A protein surface crowded with arginine and lysine poses an awkward chemical problem: its long, flexible, charged side chains are well solvated, and a binder must repay the cost of taking water away from them. The site considered here, on a YlxR domain-containing protein from the Terrabacteria group, mixed such residues with a few hydrophobic ones across strands, loops and helices.

The target sequence was: MKHVPLRMCVACRKRRPKGELLRVVLTEGGFLLDPTGKLPGRGAYVCPDNPDCWTEKKLRRFAGGRAKALSEALMAHLGGKDGQNTHLPAG

The starting binder, an antibody Fv, was: VH: EVQLLESGGGLVQPGGSLRLSCAASGFTFSDYLMSWVRQAPGKGLELVSDIFNEDGFIATYYSDSVKDRFTISRDDSKNTLYLQMNSLRAEDTAVYYCTVEEEGYFLYWGQGTLVTVSS VL: DIQLTQSPSSLSASVGDRVTITCRASQSVSDSTTVRLHWYQQKPGKAPKLLIYRVSTLQSGVPSRFSGSGSGTDFTLTISSLQPEDFATYYCQHGYSDIDTFGGGTKVEIK

Modelled complex:
Amino acid sequence: MKHVPLRMCVACRKRRPKGELLRVVLTEGGFLLDPTGKLPGRGAYVCPDNPDCWTEKKLRRFAGGRAKALSEALMAHLGGKDGQNTHLPAG
Amino acid sequence: EVQLLESGGGLVQPGGSLRLSCAASGFTFSDYLMSWVRQAPGKGLELVSDIFNEDGFIATYYSDSVKDRFTISRDDSKNTLYLQMNSLRAEDTAVYYCTVEEEGYFLYWGQGTLVTVSS
Amino acid sequence: DIQLTQSPSSLSASVGDRVTITCRASQSVSDSTTVRLHWYQQKPGKAPKLLIYRVSTLQSGVPSRFSGSGSGTDFTLTISSLQPEDFATYYCQHGYSDIDTFGGGTKVEIK
């Protein structure tokens, strides 16, 4: 029997297979992007393939006052066209 | 077959409290955003609150009309959604529906439970 | 802040009539990939039922006489041949990421 875990994108509320989503983790220093899904802590999920899900407006319900920083981090990580490896520090 | 069964409605005086419950079955409850939508007699529909839980991350949202008076919660081990309503006012009189939200629309609805706030 | 205005607020029609209900948004309800405009049917004393999602996709079990169309700010629900079971109130709804908003409803009554 196949059981595919589903998670909800916090921006668009679309439910998708967990492996199709980018995990983010809230730490004491802010959000940390977790592309491998292996960081400890409480996780939430965002569509990596829909730029509308990375906007401050769509993230405000989830992230509150941290929405701008999270938006910028997502755009930097996912919006790069040159294939650069992006490290995202806490905060 | 998806079922949502609300309970806990009734008559209460202004300033009183009620706790609504919604028993869910027929779907994987923990995978879904759950919502309360209400309808005052003869009026339209209003989103009251919603809640989701992803790997222990819990987010809740409240309309301005109920913020700081109502508390939404869920117990995923019991497949149950709750709404704690405090400091009730006459304008809170409505049928309260338990709903499953999918991509911003309300996919499944319970039968509703009537809350009447009057002296 | 997106407000939905439905018109008419009520209408009377006969079985077999073609019925058209409109929903106008105060701002565009489209993003680059999704139009988040949905329709519900509610019969007296009953819960609402999802009818159409994302403008034009019929929910499972909804008869093909129902259709939805529109874009931008203007959306339409059409019942091609009204049946006795279609007398109800119809609501449009916009599911934007931070606020879910319903229209005021359109009551369809038997003439």
């Amino acid at each position: 029997m196949k059981h595919v875990p589903l998670r909800m994108c916090v921006a668009c509320r679309k439910r998708r297979p967990k492996g199709e989503l980018l995990r983010v983790v809230l730490t004491e220093g802010g959000f940390l992007l977790d592309p491998t899904g292996k960081l400890p802590g409480r996780g939430a999920y965002v569509c990596p393939d829909n730029p509308d899900c990375w906007t401050e407006k769509k993230l405000r319900r989830f992230a509150g006052g941290r929405a701008k920083a999270l938006s910028e981090a997502l755009m930097a990580h996912l919006g790069g066209k040159d294939g650069q490896n992006t490290h995202l520090p806490a905060g | 077959e998806v079922q949502l069964l609300e309970s806990g409605g009734g008559l209460v005086q202004p300033g009183g409290s009620l706790r609504l419950s919604c028993a869910a079955s027929g779907f994987t409850f923990s995978d879904y955003l759950m919502s309360w939508v209400r309808q005052a007699p003869g009026k339209g529909l209003e989103l009251v609150s919603d809640i989701f839980n992803e790997d222990g991350f819990i987010a809740t949202y409240y309309s301005d009309s109920v913020k700081d008076r109502f508390t939404i919660s869920r117990d995923d081990s019991k497949n149950t959604l709750y709404l704690q309503m405090n400091s009730l006012r006459a304008e809170d009189t409505a049928v309260y529906y338990c709903t499953v939200e999918e991509e911003g629309y309300f996919l499944y609805w319970g039968q509703g439970t009537l809350v009447t706030v009057s002296s | 802040d997106i407000q939905l205005t439905q018109s008419p607020s009520s209408l009377s029609a006969s079985v077999g009539d073609r019925v058209t209900i409109t929903c106008r948004a105060s701002q565009s309800v489209s993003d680059s990939t999704t139009v988040r405009l949905h329709w519900y049917q509610q019969k007296p004393g009953k819960a609402p039922k999802l009818l159409i999602y994302r403008v034009s996709t019929l929910q499972s079990g909804v008869p093909s006489r129902f259709s939805g169309s529109g874009s931008g700010t203007d959306f339409t629900l059409t019942i091609s041949s009204l049946q006795p079971e279609d007398f109800a109130t119809y609501y449009c709804q916009h599911g934007y990421s931070d606020i879910d908003t319903f229209g005021g409803g359109t009551k369809v009554e038997i003439k």

Binder residues carry the prefix HC (heavy chain) or LC (light chain) and are numbered sequentially along each chain; residues without a prefix belong to the target. All structures were predicted, and every effect came from comparing computed interfaces rather than from measurement. Each candidate was built on and compared with the template, the best design up to that point. The first template had no reliably modelled binding mode.

In silico, the affinity of HC L33M/F57I/E103M declined relative to the template. These substitutions, one in each heavy-chain CDR, removed an aromatic ring and a negative charge, but neither design docked convincingly, so no contact could account for the decline.

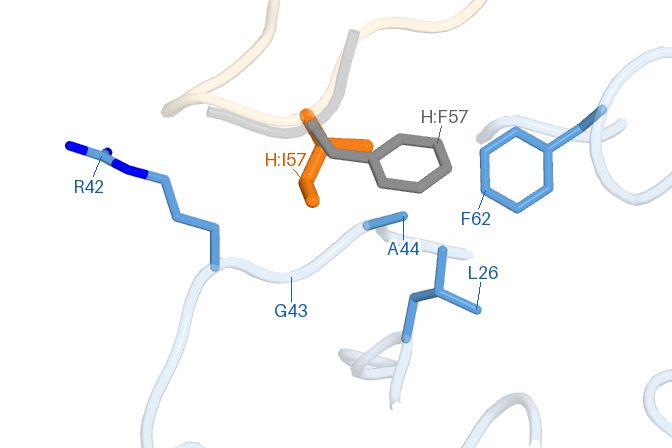
HC F57I near L26, R42, G43, A44 and F62, with the old side chain in gray, the new one in orange and target residues in blue. Dashes in these pictures mark polar contacts in a single prediction; some don't hold up in repeat predictions, and the text doesn't count them.

Introducing LC D98G was predicted to lower binding. Deleting a CDR-L3 carboxylate may have weakened attraction to the basic site, although the placement of the binder remained too uncertain to tell.

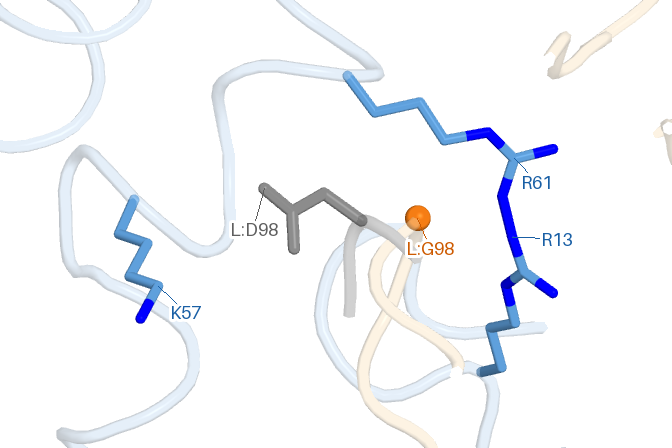
LC D98G with target residues R13, K57 and R61.

The binder with HC E54D and LC S32T was expected to bind less avidly than the template. Both substitutions were conservative, shortening an acid in CDR-H2 and adding a methyl group in CDR-L1, and no dependable interface emerged to explain the result.

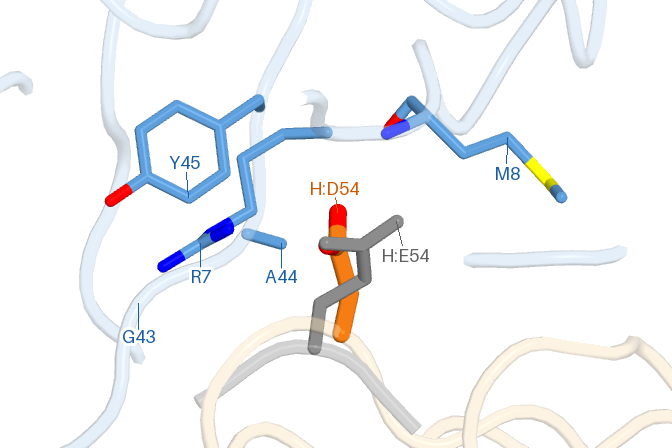
HC E54D with target residues R7, M8, G43, A44 and Y45.

With LC S32M, the modelled grip on the target was worse. A flexible, hydrophobic side chain at this CDR-L1 position left the binding mode unresolved, as threonine had.

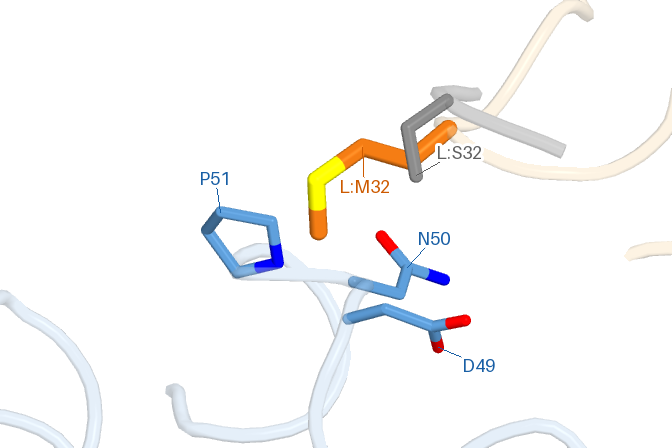
LC S32M near D49, N50 and P51, with the template laid onto the candidate's pose.

Candidate HC Y32Q/E103W/G104Q had lower predicted affinity than the template. It lost a ring from CDR-H1, while CDR-H3 lost an acid and gained bulk. With the complex still ill defined, these effects could not be separated.

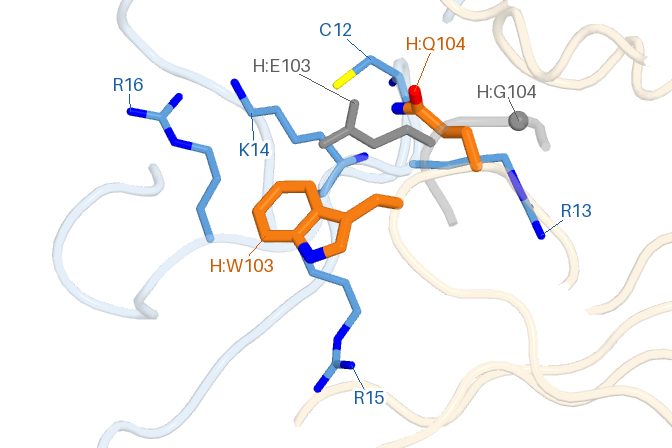
HC E103W/G104Q with target residues C12, R13, K14, R15 and R16.

The computed affinity of HC L33T/E103I with LC T33F fell below that of the template, again without a trustworthy pose. Every replacement of HC E103 had now accompanied a decline, which suggested some value in its charge, but none had been made alone.

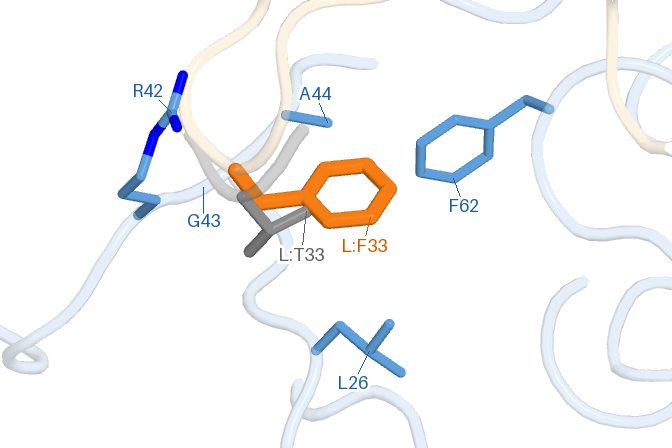
LC T33F near L26, R42, G43, A44 and F62, with the template laid onto the candidate's pose.

Introducing LC T34D was predicted to raise binding greatly. Where the threonine had belonged to a binder with no settled position, the new CDR-L1 aspartate formed a salt bridge with K14, on a target strand, within a well-defined complex. A carboxylate complementing this basic stretch plausibly helped to select one orientation. This candidate became the template.

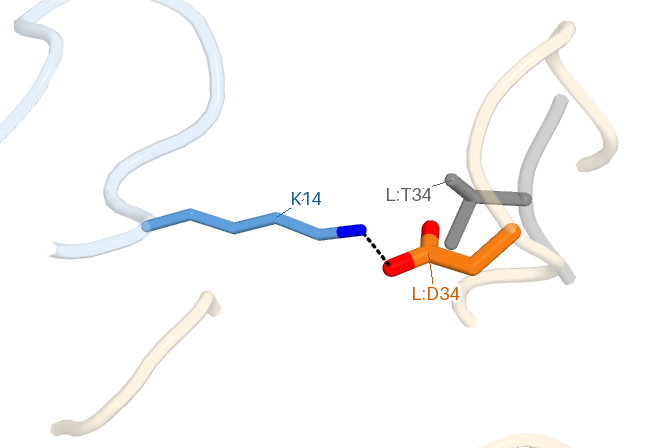
LC T34D with target residue K14.

The binder with HC F52Y/G104W was expected to bind less avidly than this template. In CDR-H2, HC Y52 merely rested against M8, as the phenylalanine had. In CDR-H3, where glycine had only grazed R13, HC W104 hydrogen-bonded to the A11 backbone and lay against C12, R13 and R61. Elsewhere, HC L33 moved from F62 to R13, HC F57 moved from F31 to F62, HC A59 left F62, and HC E54 gained a salt bridge with R7. The rearrangement may have offset the tryptophan's gains, but the contacts gave no clear explanation.

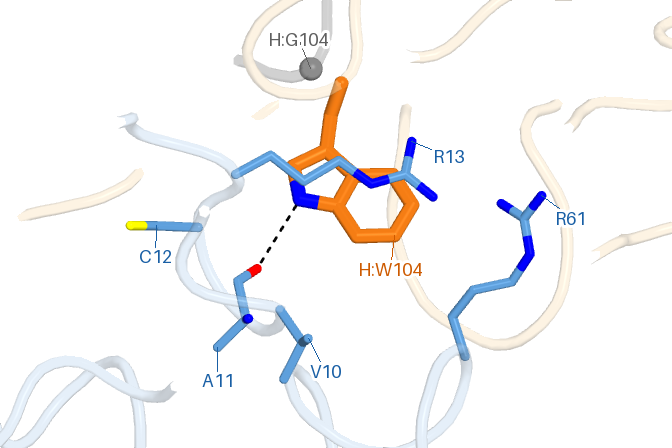
HC G104W with target residues V10, A11, C12, R13 and R61.

With HC F52Y/I58Y, the modelled grip was far better. This time HC Y52 extended its packing from M8 to V10, R61 and F62, and hydrogen-bonded to R13 and the V10 backbone. Tyrosine suits such a mixed pocket, offering a ring to nonpolar atoms and a hydroxyl to polar ones. HC Y58 only brushed R42, where isoleucine had made no lasting contact. Nearby, HC F57 gained packing on R42, HC D55 took over from HC E54 in hydrogen-bonding to the M8 backbone, HC E54 left R7, and HC L33 shifted from F62 to R13. Since HC F52Y had not engaged this way in the preceding candidate, its fit seemed to depend on its neighbours, and neither substitution could be credited alone. Both were carried into the new template.

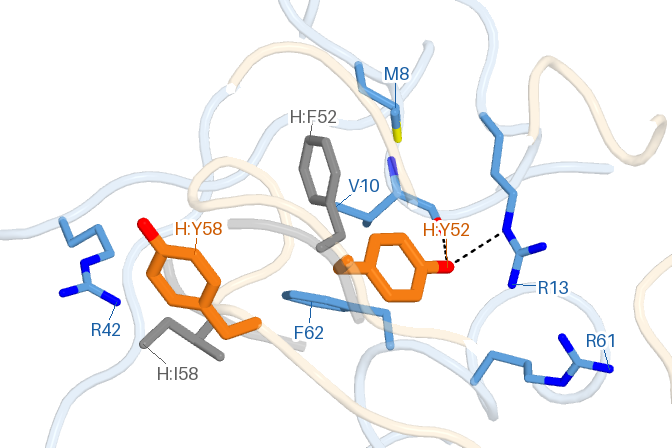
HC F52Y/I58Y with target residues M8, V10, R13, R42, R61 and F62.

Candidate HC D31G/Y52D/F57G had far lower predicted affinity, and its binding mode was no longer defined. In the template, HC D31 of CDR-H1 had packed and formed a salt bridge with R15, HC Y52 had filled the pocket beside M8, and HC F57 had covered L26, R42, G43, A44 and F62. An acid at HC 52 evidently could not make up for the combined loss of these anchors, however basic the site.

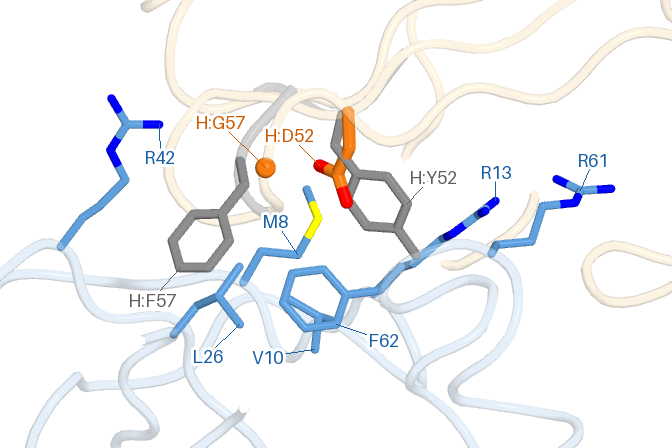
HC Y52D/F57G laid onto the template's pose, with M8, V10, R13, L26, R42, R61 and F62.

In silico, the affinity of LC D31K was on par with the template. The CDR-L1 aspartate had formed a salt bridge with K58 while pressing against the like-charged D52; the lysine kept no steady contact, and HC Y52 gained packing on R13. Losing an attraction and a repulsion together may have roughly balanced out. The template was retained.

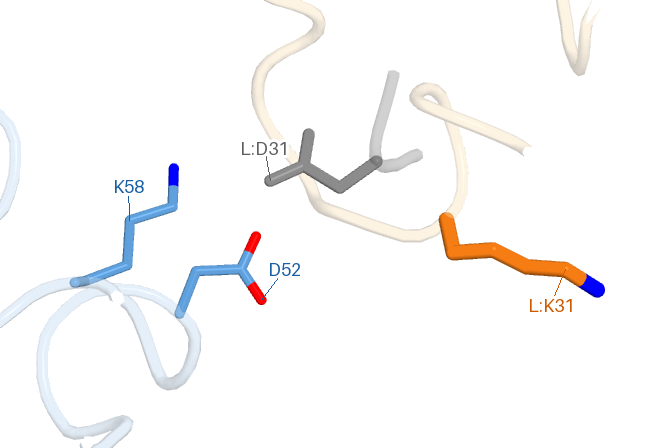
LC D31K with target residues D52 and K58.

Introducing HC N53F/E101R was predicted to lower binding sharply, and the candidate could not be placed with confidence. HC N53 in CDR-H2 had made only glancing contact with M8, whereas HC E101 in CDR-H3 had formed a salt bridge with R13. Setting arginine against arginine was the likelier cause, although the bulky phenylalanine might also have disturbed its loop.

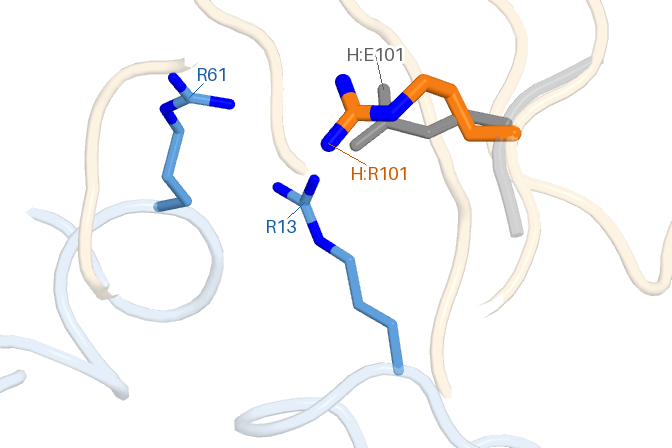
HC E101R laid onto the template's pose, with target residues R13 and R61.

The binder with LC S30D was expected to bind about as avidly as the template, which stayed in place. Neither serine nor aspartate at this CDR-L1 position engaged the target, and LC S97 lost its packing on K57. Negative charge without a partner apparently added little.

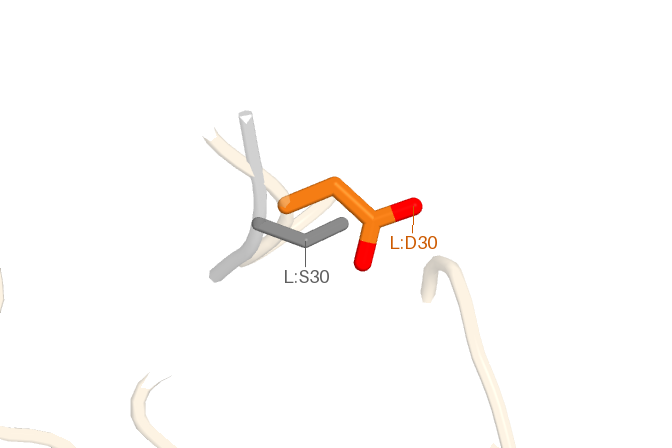
LC S30D, with no target residue close enough to be drawn.

With HC D50T/Y52S, the modelled grip was far worse. HC D50 in CDR-H2 had formed salt bridges with R13 and R61, but threonine scarcely reached R61. Serine at HC 52 kept only a faint contact with M8, losing the tyrosine's packing and hydrogen bonds. HC D31 also exchanged its salt bridge and packing with R15 for a backbone hydrogen bond. The small hydroxyl side chains presumably supplied neither the charge nor the reach that this pocket required.

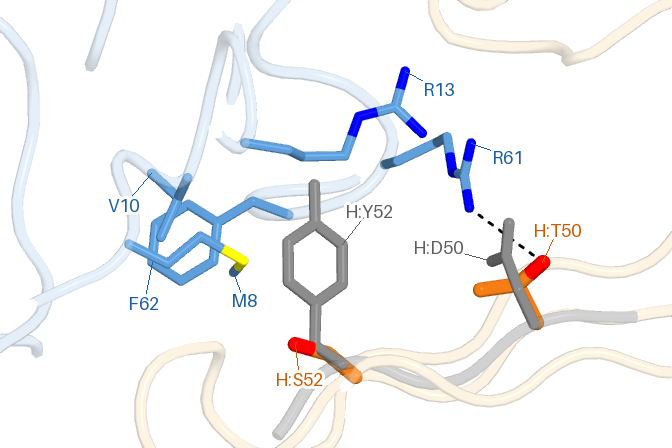
HC D50T/Y52S with target residues M8, V10, R13, R61 and F62.

Candidate HC E54Q/G104W with LC S30D had higher predicted affinity than the template. Where glycine had made no stable contact, HC W104 again hydrogen-bonded to the A11 backbone and packed against C12, R13 and R61, as befits an indole, whose NH donates a hydrogen bond and whose face can stack on arginine. HC Q54 gave up the glutamate's marginal contact with R42, and LC D30 remained unengaged. HC Y32 gained a hydrogen bond to R15, HC Y52 packed on R13, and the HC E103 backbone bonded to that of R13, while HC A59 left F62. The tryptophan was the most plausible contributor, but it was never tested alone, and its earlier appearance in a weaker candidate implied a dependence on context. All three substitutions entered the template.

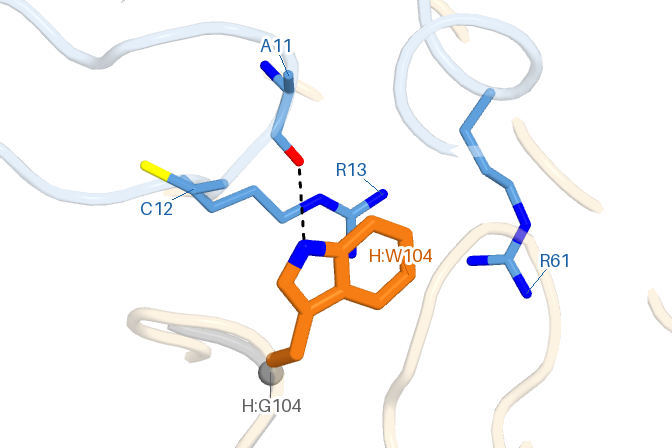
HC G104W with target residues A11, C12, R13 and R61.

The computed affinity of LC D100N matched that of the template. The CDR-L3 aspartate had formed a salt bridge with R61, and the neutral amide made no persistent contact. That bridge was perhaps dispensable because the heavy chain already surrounded R61. The substitution was not carried forward.

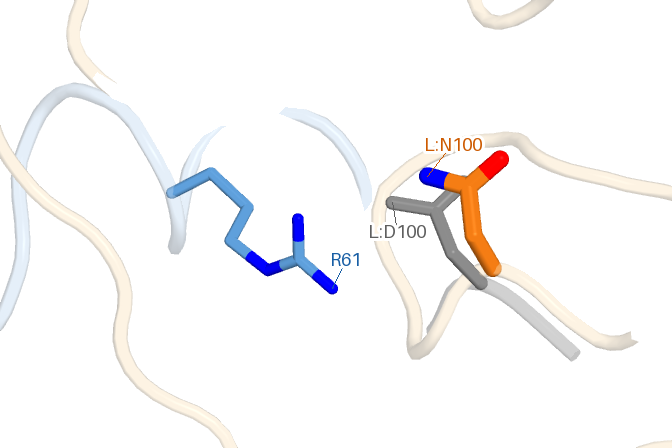
LC D100N with target residue R61.

Introducing LC Y96L/S97Y was predicted to leave binding essentially unchanged. In CDR-L3, leucine lost the tyrosine's packing on K58, while LC Y97 kept the serine's contact with K57 and added K58; LC T33 also gained a hydrogen bond to D52. One ring appeared to stand in for the other against these helical lysines, and the template was kept.

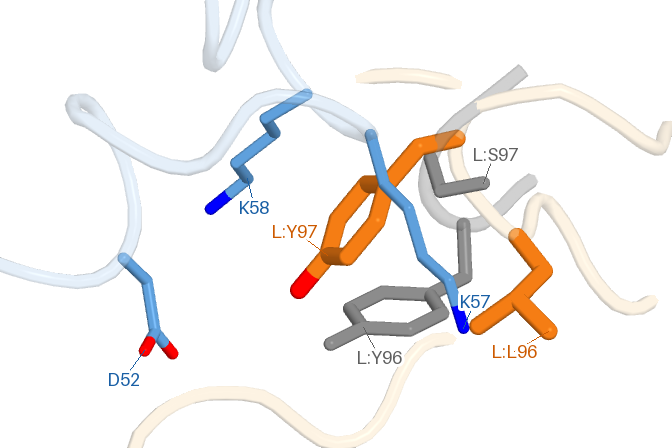
LC Y96L/S97Y with target residues D52, K57 and K58.

The best design overall thus carried HC F52Y/E54Q/I58Y/G104W and LC S30D/T34D. It had a confidently modelled interface and was predicted to bind far better than the starting Fv, although the salt bridge between LC D34 and K14 no longer featured among its contacts.

Its sequence was: VH: EVQLLESGGGLVQPGGSLRLSCAASGFTFSDYLMSWVRQAPGKGLELVSDIYNQDGFYATYYSDSVKDRFTISRDDSKNTLYLQMNSLRAEDTAVYYCTVEEEWYFLYWGQGTLVTVSS VL: DIQLTQSPSSLSASVGDRVTITCRASQSVDDSTDVRLHWYQQKPGKAPKLLIYRVSTLQSGVPSRFSGSGSGTDFTLTISSLQPEDFATYYCQHGYSDIDTFGGGTKVEIK

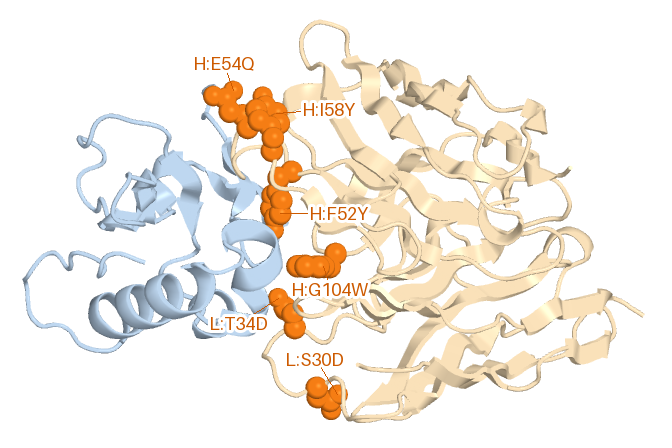
The final complex, with the target in pale blue, the binder in pale orange and side chains that differ from the start as orange spheres.

Taken together, the predictions favored a heavy-chain core that met R13 and R61 with both charge and aromatic surface. They favored acids at HC 50, facing both arginines, and HC 101, facing R13; tyrosine at HC 52, packing on M8, V10 and F62 with its hydroxyl engaged; and, given suitable neighbours, tryptophan at HC 104 beside A11 and C12. Around this core, phenylalanine at HC 57 covered the patch from L26 to F62, while HC D31 and HC Y32 held R15. The light chain benefited from an acid at LC 34 when the pose was first established, and LC D98 paired with R60, but LC 30, 31, 96, 97 and 100 tolerated the changes tried. Although they came from combined substitutions, the largest predicted losses argued against shrinking the CDR-H2 aromatics, removing the core acids, or directing a positive charge at R13.